# Reading a Mixed Surface: Mutations in a Helical Binder Against an RNA 2',3'-Cyclic Phosphodiesterase

The target is an RNA 2',3'-cyclic phosphodiesterase from Corallincola. The site considered here poses a mixed chemical problem. Greasy side chains, including a tryptophan, lie among glutamines, and acidic groups sit close by. A binder has to bury the greasy part without stranding polar groups, and it has to place its charges sensibly.

Target sequence: MTNQGKRLFLALGFNRKIQRQISQYQNQFATWGSLVSTTNLHQTLAFLGQLGEEQEQQLRLWCRQISAAGFKQTCDHFGYWRKPQIIYLAPGVPPPQLLSLVTSLHQITDALGIEREQRPYQPHITLCRKVRQPPELADLAVDISFHADHFALFQSRSEATGVRYIELERWPLLGN

The binder is a 63-residue minibinder that meets this site with its second and third helices.

Starting binder sequence: QMSIRDMVKEALELIEKMNAKDKAKYKELLEGALREAEKGNEKQARKYLKLLMLFAKQKIAAQ

Computed backbone of the complex, before any changes:
């Protein structure tokens, strides 16, 4: 079947160990909104929107060519963004290698005519959505570190049970 | 602004420096850019050539 207009994004996914660590912190927010399911946890690198089949083929072709370093990221705080109504987990200092990867991905998306926001990239992991009023976040401690050794293309699919993120292809980041 | 001819020349010089696996792949990418130019899609051809040269330089540096 030709998929005309898949909703796609590029992201870091997490292994089971990191998912469990994030979920333990995430559970405290259950009464303030809708928790992101464990298998949907991710850190977005680039939103792609709806892509046609040719755009997706070109995106995958060029992502396969990325030679970017893997990196350690330490997420050390929670935040809240009122407009999207999310509680998120984030690093205080984004790794330089993450920022370089995002820059390379933007060169691909620009070449393919994929519209993107012009504001600076803000790395984060969404924990809870539909949060109309957050709890006090500033005093909550968190320290989760992971090593990013790949990035991936995901499809966002709306299903009767909620949104499901499906990994379509992954690409390695180079060892340190 | 570099001509497409000059960009193709630079791309070929970069490709020659790559290992055999990457050489074959990047020749294929170059042909894709040339097909866009043959169709009259000069802006798109330039975009693909710029990507090719950027990533080829990264691959060569990582060798």
């Amino acid at each position: 079947m030709t998929n005309q207009g898949k909703r796609l994004f590029l992201a870091l996914g997490f292994n089971r160990k990191i998912q469990r660590q994030i979920s333990q912190y995430q559970n405290q927010f259950a009464t303030w909104g809708s928790l992101v399911s464990t298998t949907n946890l991710h850190q977005t690198l680039a939103f792609l929107g709806q892509l046609g089949e040719e755009q997706e083929q070109q995106l995958r072709l060029w992502c396969r060519q990325i030679s970017a370093a893997g990196f350690k990221q330490t997420c050390d705080h929670f935040g809240y963004w009122r407009k999207p109504q999310i509680i998120y987990l984030a690093p205080g200092v984004p790794p330089p290698q993450l920022l370089s990867l995002v820059t390379s991905l933007h060169q691909i998306t620009d070449a393919l005519g994929i519209e993107r926001e012009q504001r600076p990239y803000q790395p984060h992991i969404t924990l809870c959505r539909k949060v109309r009023q957050p709890p006090e976040l500033a005093d909550l401690a968190v320290d989760i570190s992971f090593h990013a050794d790949h990035f991936a293309l995901f499809q966002s699919r709306s299903e009767a049970t909620g949104v499901r993120y499906i990994e379509l292809e992954r690409w390695p980041l180079l060892g340190n | 602004q570099m001509s497409i001819r000059d960009m193709v020349k630079e791309a070929l010089e970069l490709i020659e420096k790559m290992n055999a696996k990457d050489k074959a792949k990047y020749k294929e990418l170059l042909e894709g850019a040339l097909r866009e130019a043959e169709k009259g899609n000069e802006k798109q051809a330039r975009k693909y050539l710029k990507l090719l040269m950027l990533f080829a330089k990264q691959k060569i540096a990582a060798q």

On the target, W62, L61, I108 and L112 supply the greasy surface, Q58, Q65 and Q107 the polar groups, and E54 and D110 the negative charge. On the binder, helix 2 offers Y26, L29 and E36, while helix 3 offers Q44, K47, Y48, L51, L52, L54, F55 and K59.

Every structure and every outcome below is a computer prediction, so experiments could disagree. Each mutant is compared with the template, meaning the best design so far, and replaces it only if predicted to bind better.

## L29->M

Variant L29->M: predicted target affinity versus the template is much lower. The template stays as it is. Position 29 lies on binder helix 2, where leucine packs against target W62 and Q65. Methionine keeps both contacts and adds L61, and the neighboring binder Y26 gains a hydrogen bond to Q65. On paper this looks like a richer interface, so the contacts do not explain the drop.

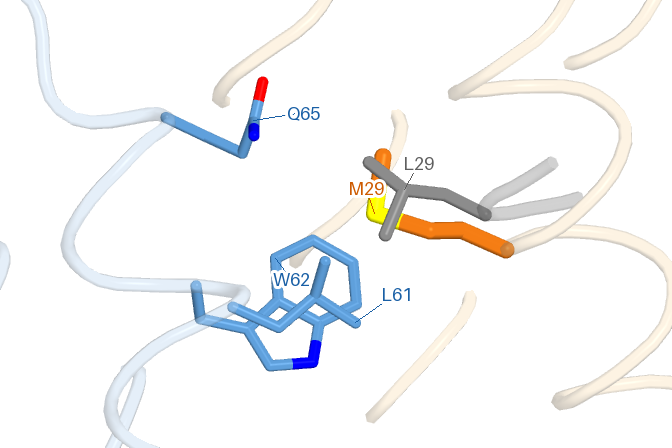
Close-up of L29->M, with the old side chain in gray, the new one in orange and target residues L61, W62 and Q65 in blue. Throughout, dashed lines are the polar contacts of just the one model drawn; a bond that most other predictions lack is treated as absent in the text.

## L29->I/Y48->H

Versus the template, the L29->I/Y48->H mutant is probably the weaker binder, and the template is kept. On helix 2, I29 touches target L61 and W62 but gives up Q65. On helix 3, Y48 had a hydrogen bond to target Q58 and packed on W62 and L112; H48 only packs on Q58. Binder Q44 also loses its hydrogen bond to the backbone of A111. Histidine's smaller ring may cover less of the greasy surface, but the two mutations cannot be separated here.

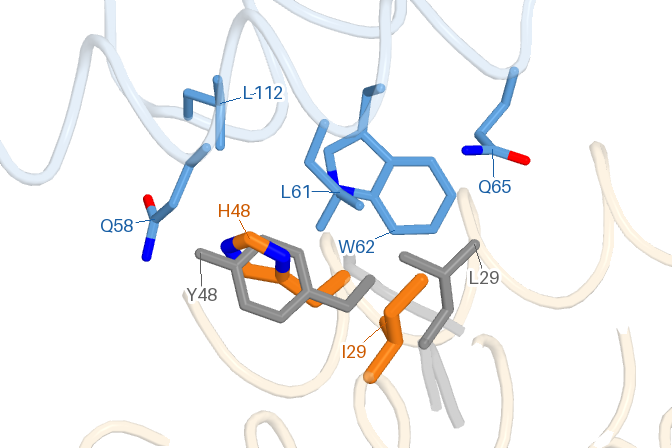
Close-up of L29->I/Y48->H with target residues Q58, L61, W62, Q65 and L112.

## L51->V

Binding of the binder after L51->V is predicted to be much worse than that of the template, which therefore stands. L51 sits mid-interface on helix 3, packed against target W62, Q107, I108 and A111. V51 holds on to W62 alone. Valine is one carbon shorter than leucine, which probably leaves part of this greasy pocket unfilled. Nearby, binder L29 and F55 lose Q65 and L54 loses Q107, while new packing by E28 on L61 and Y48 on A111 does not appear to compensate.

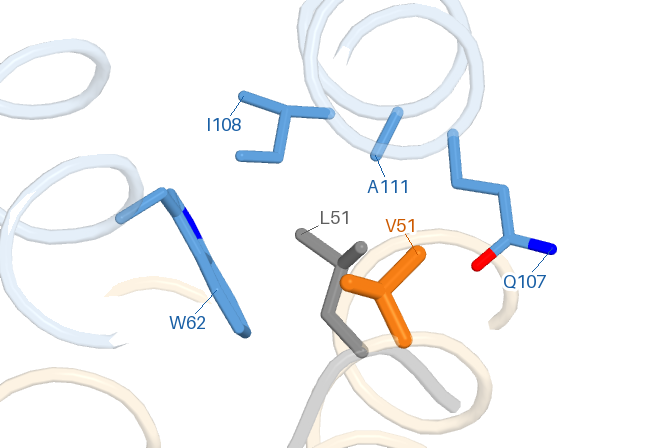
Close-up of L51->V with target residues W62, Q107, I108 and A111.

## K47->V/F55->Y/A62->I

If K47->V/F55->Y/A62->I is engineered into this binder, the target is expected to find it a far looser partner. The template does not change. All three positions are on helix 3. In the template, K47 packs on target A111, F55 packs on W62, Q65, I66 and I108, and A62 has no lasting contact. The mutant's modelled placement is too uncertain to read contacts from, so the loss can be assigned neither to one mutation nor to one mechanism.

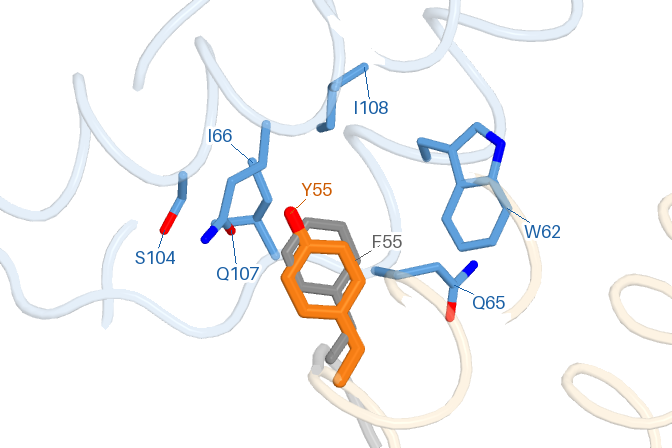
Close-up of F55->Y from this triple mutant, with target residues W62, Q65, I66, S104, Q107 and I108.

## K59->T

Swapped into the template, the K59->T mutation is predicted to impair binding to the target severely, so lysine remains. K59 lies toward the end of helix 3 and packs on target Q65. T59 makes no lasting contact with the target. The likely reason is reach: threonine is much shorter than lysine, and it also lacks the positive charge.

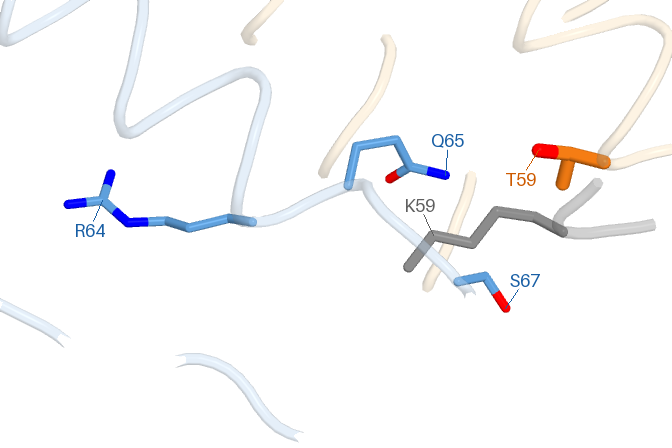
Close-up of K59->T with target residues R64, Q65 and S67.

## L54->I/Q58->E/K59->A

In our computational screen, L54->I/Q58->E/K59->A is predicted to weaken binding, and none of the three is carried forward. All are on helix 3. I54 keeps only a marginal touch on target Q107, where L54 had packed. Binder Q58 had grazed target S67 and S104, and E58 has no steady contact. A59 loses the packing on Q65. The shared theme is lost contact, and the short alanine plausibly contributes, though the trial does not isolate it.

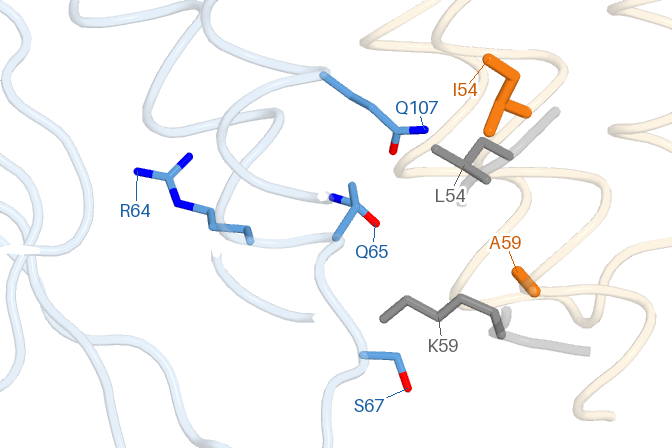
Close-up of L54->I and K59->A with target residues R64, Q65, S67 and Q107.

## F55->Y

Variant F55->Y: computed target affinity versus the template is much lower, and F55 stays. This is a single mutation on helix 3. Y55 still packs on target W62 and I108, adds Q107, and gains a hydrogen bond to the backbone of S104, but it loses Q65 and I66. Binder K25 picks up packing on Q65. Tyrosine is phenylalanine plus a polar hydroxyl, and one inference is that the new hydrogen bond does not repay the cost of placing that group in a largely greasy setting.

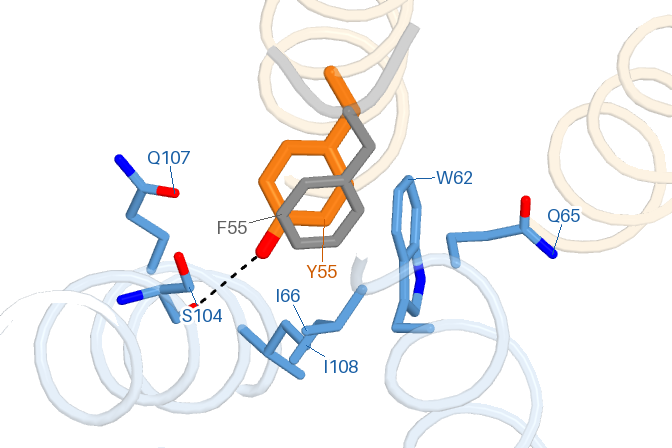
Close-up of F55->Y as a single mutation, with target residues W62, Q65, I66, S104, Q107 and I108.

## L29->Q

Versus the template, the L29->Q mutant is probably a much weaker binder, so leucine is retained. Q29 on helix 2 packs on target L61 and W62 but no longer on Q65. The number of contacts barely changes; their character does. A polar amide against tryptophan and leucine probably gains less from burial than a greasy side chain would.

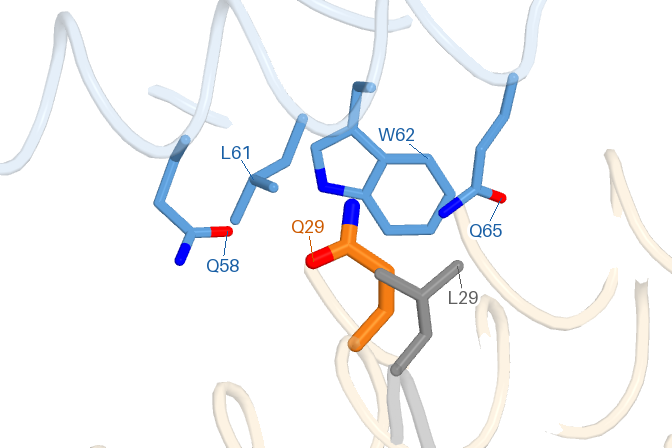
Close-up of L29->Q with target residues Q58, L61, W62 and Q65.

## K25->P/K47->E/A62->G

Binding of the binder after K25->P/K47->E/A62->G is predicted to be far worse than that of the template, which is unchanged. P25, on helix 2, only grazes target Q65, as K25 did. G62 on helix 3 makes no steady contact, as before. E47 packs on D110 and A111, which puts two negative charges close together. That repulsion is a plausible contributor, but the proline and glycine changes came with it. Binder L29 also loses Q65, despite new contacts from Y48 to A111, from L54 to S104 and from binder Q58 to the backbone of S67.

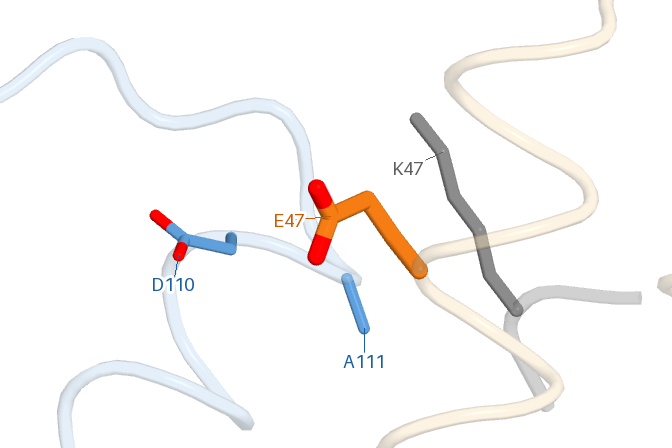
Close-up of K47->E with target residues D110 and A111.

## Y26->F/L29->M/Y48->Q

If Y26->F/L29->M/Y48->Q is engineered into this binder, the target is expected to find it a tighter partner. All three mutations enter the template. On helix 2, F26 keeps the packing on target Q65, and M29 packs on L61, W62 and Q65. On helix 3, Q48 gives up tyrosine's hydrogen bond to target Q58, keeps W62 and L112, and adds A111, including a hydrogen bond to its backbone. Elsewhere, binder E28 packs on L61 and R35 forms a salt bridge with E54, while L54 loses Q107 and F55 loses I66. The new charge pairing may help. L29->M alone was predicted to be much weaker, so methionine's value seems to depend on its surroundings.

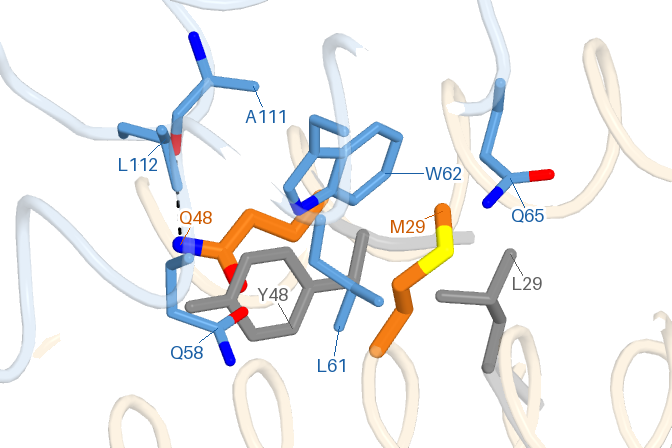
Close-up of L29->M and Y48->Q with target residues Q58, L61, W62, Q65, A111 and L112.

## F26->Q/M29->Y/L51->V

Swapped into the new template, the F26->Q/M29->Y/L51->V change is predicted to impair binding to the target strongly, and the template holds. On helix 2, Q26 barely reaches target Q65, and Y29 keeps Q65 but loses L61 and W62. On helix 3, V51 again retains only W62. The whole binder shifts in the model, and the R35 salt bridge with E54 and the Q48 hydrogen bond to A111 disappear. Thinner greasy packing is a reasonable inference, and V51 was already predicted to be harmful by itself in the starting design.

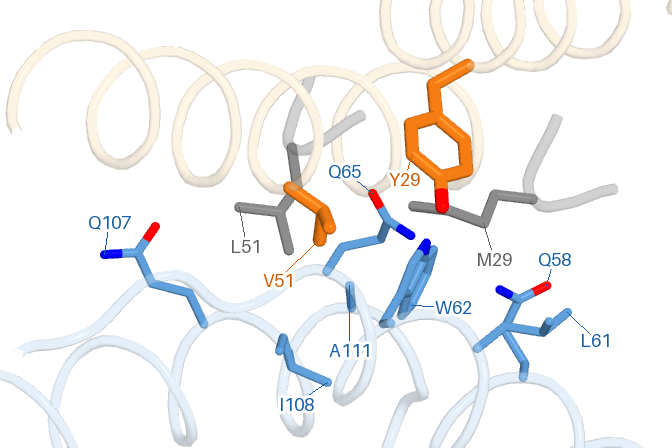
Close-up of M29->Y and L51->V with target residues Q58, L61, W62, Q65, Q107, I108 and A111.

## L34->K

In our computational screen, L34->K is predicted to leave binding about unchanged, and it is not carried forward. Position 34 is on helix 2, and neither leucine nor lysine has a steady contact with the target there. With no direct contact to gain or lose, a neutral result is unsurprising.

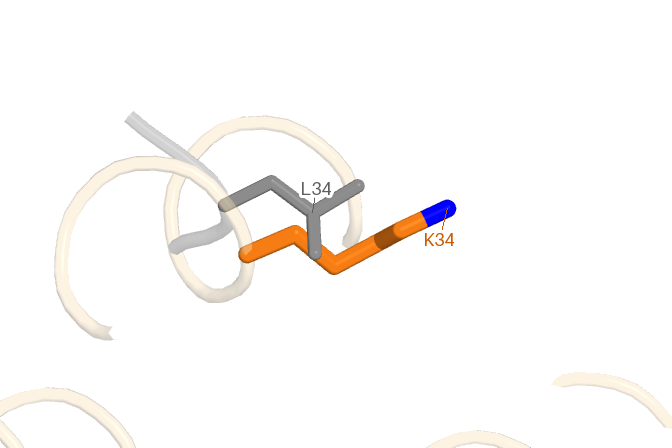
Close-up of L34->K, where no target residue is close enough to be drawn.

## R35->K/F55->S/K59->Y

Variant R35->K/F55->S/K59->Y: predicted target affinity versus the template is much lower, so the template remains. In the template, R35 on helix 2 pairs with target E54, while on helix 3 F55 packs on W62, Q65 and I108, and K59 packs on Q65. The model does not place this mutant reliably, so its new contacts cannot be described. Serine is far smaller than phenylalanine and polar, which may well matter, but the three effects are not separated.

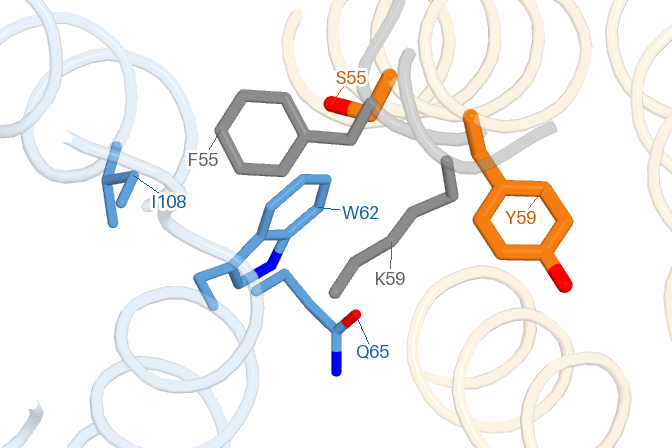
Close-up of F55->S and K59->Y with target residues W62, Q65 and I108.

## K25->I/L51->K/L52->I

Versus the template, the K25->I/L51->K/L52->I mutant is probably a much weaker binder, and nothing is carried forward. K25 on helix 2 had only grazed target Q65. On helix 3, L51 packed on W62, Q107 and I108, and L52 lightly touched W62. Here too the predicted placement is unreliable. Putting a charged lysine where leucine met a greasy surface is a likely problem, though not an isolated one.

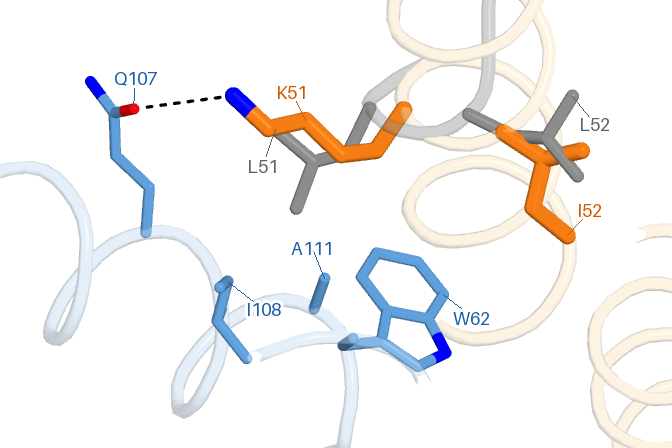
Close-up of L51->K and L52->I with target residues W62, Q107, I108 and A111.

## L54->Q

Binding of the binder after L54->Q is predicted to be on par with that of the template, which is left as it was. In this template, L54 on helix 3 has no steady contact. Q54 just grazes target Q107, binder F55 regains I66, and Q48 loses L112. Small gains and losses may simply offset one another.

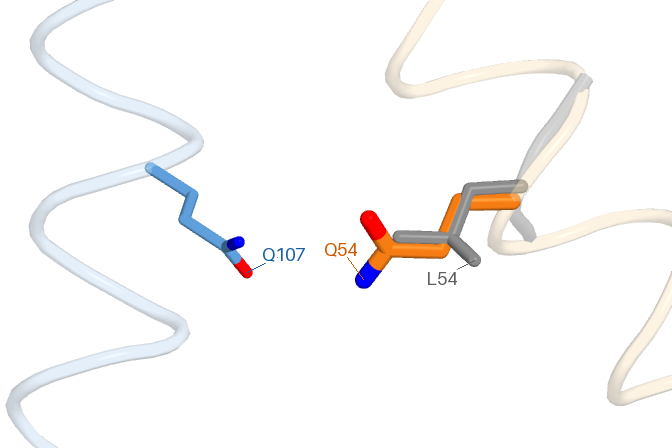
Close-up of L54->Q with target residue Q107.

## K59->Y

If K59->Y is engineered into this binder, the target is expected to find it a much looser partner, so K59 stays. Lysine packs on target Q65 from helix 3; tyrosine, despite its size, finds no steady contact. The loss of that contact, and of the positive charge, is the simplest explanation. Now tested by itself, this mutation could account for much of the earlier triple mutant's poor result.

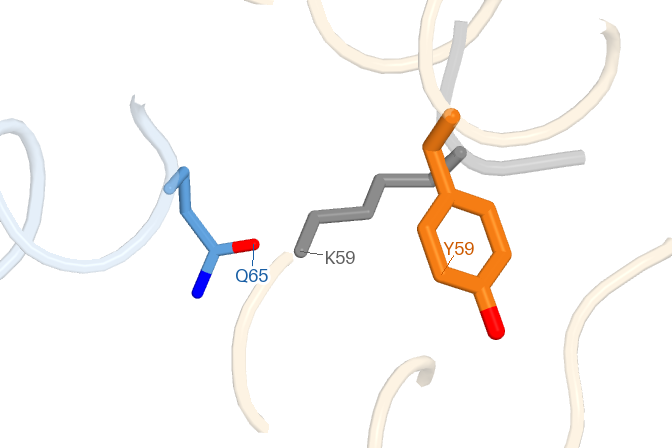
Close-up of K59->Y with target residue Q65.

## K39->R/L54->Q

Swapped into the template, the K39->R/L54->Q change is predicted to boost binding to the target, and both mutations are carried forward. On helix 2, K39 already forms a salt bridge with target E54, and R39 preserves it. On helix 3, Q54 again grazes Q107, and F55 again packs on I66. Since L54->Q alone was about neutral on this same template, the gain points to R39, either by itself or together with Q54. Arginine's broader charged group may suit the acidic partner better.

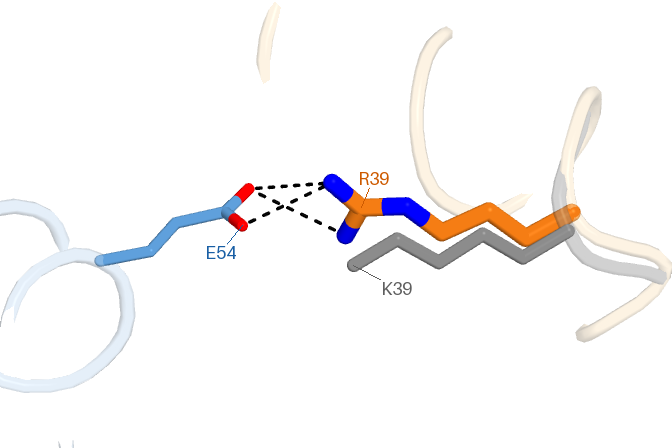
Close-up of K39->R with target residue E54.

## K25->D

In our computational screen, K25->D is predicted to strengthen binding, and D25 joins the template. K25, on helix 2, had only brushed target L61 and Q65. D25 packs on L61 and forms a hydrogen bond to Q65. Binder Q44 gains packing on L112 but loses its hydrogen bond to the backbone of G113, and F55 loses I66 once more. A short polar side chain that engages the glutamine directly is a plausible source of the gain.

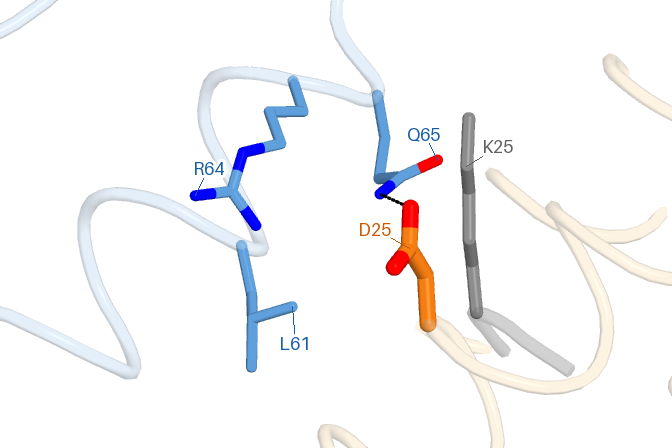
Close-up of K25->D with target residues L61, R64 and Q65.

## The final design

The best design overall is this last template. It carries K25->D, Y26->F, L29->M, K39->R, Y48->Q and L54->Q, and is predicted to bind far better than the starting design.

Final binder sequence: QMSIRDMVKEALELIEKMNAKDKADFKEMLEGALREAERGNEKQARKQLKLLMQFAKQKIAAQ

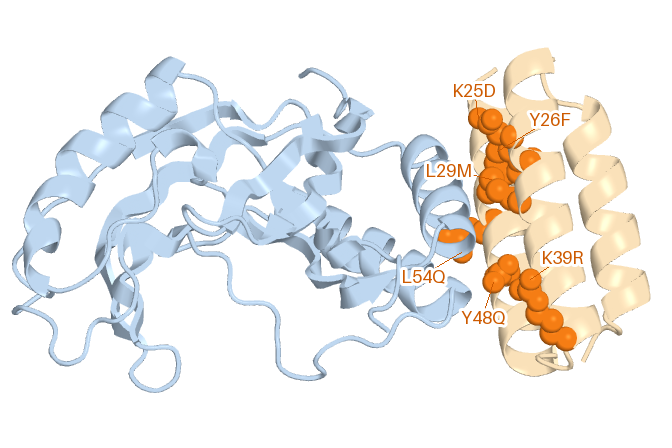
The whole final complex, with the target in pale blue, the binder in pale orange and the side chains that differ from the start as orange spheres.

## What this target wants from a binder

The predictions favor a greasy core on helix 3. Position 51 wants leucine: valine is predicted to be much weaker alone, and the mutants carrying valine or lysine with other changes also fare badly. Position 55 wants phenylalanine, since even tyrosine alone is predicted to cost a great deal. Both side chains cover target W62 and I108.

Position 59 favors lysine, which packs on Q65. Threonine and tyrosine are each predicted to be much worse alone, and alanine appears only in a weaker combination. Lysine at 47 is also the safer choice, though its replacements were never tested singly. Avoid adding negative charge there, close to D110.

On helix 2, the acidic E54 favors positive partners, with R35 and R39 both pairing with it in the final design. Binder E36 remains near E54 with like charge, an untested spot worth examining. Aspartate at 25 is favored for its contact with Q65.

Positions 26, 29 and 48 call for more caution. Phenylalanine, methionine and glutamine work as a set, but methionine at 29 is predicted to be harmful in the original setting, so these residues should be judged together. Positions 34 and 54 look tolerant, at least to the lysine and glutamine tested there, and are poor places to expect large gains.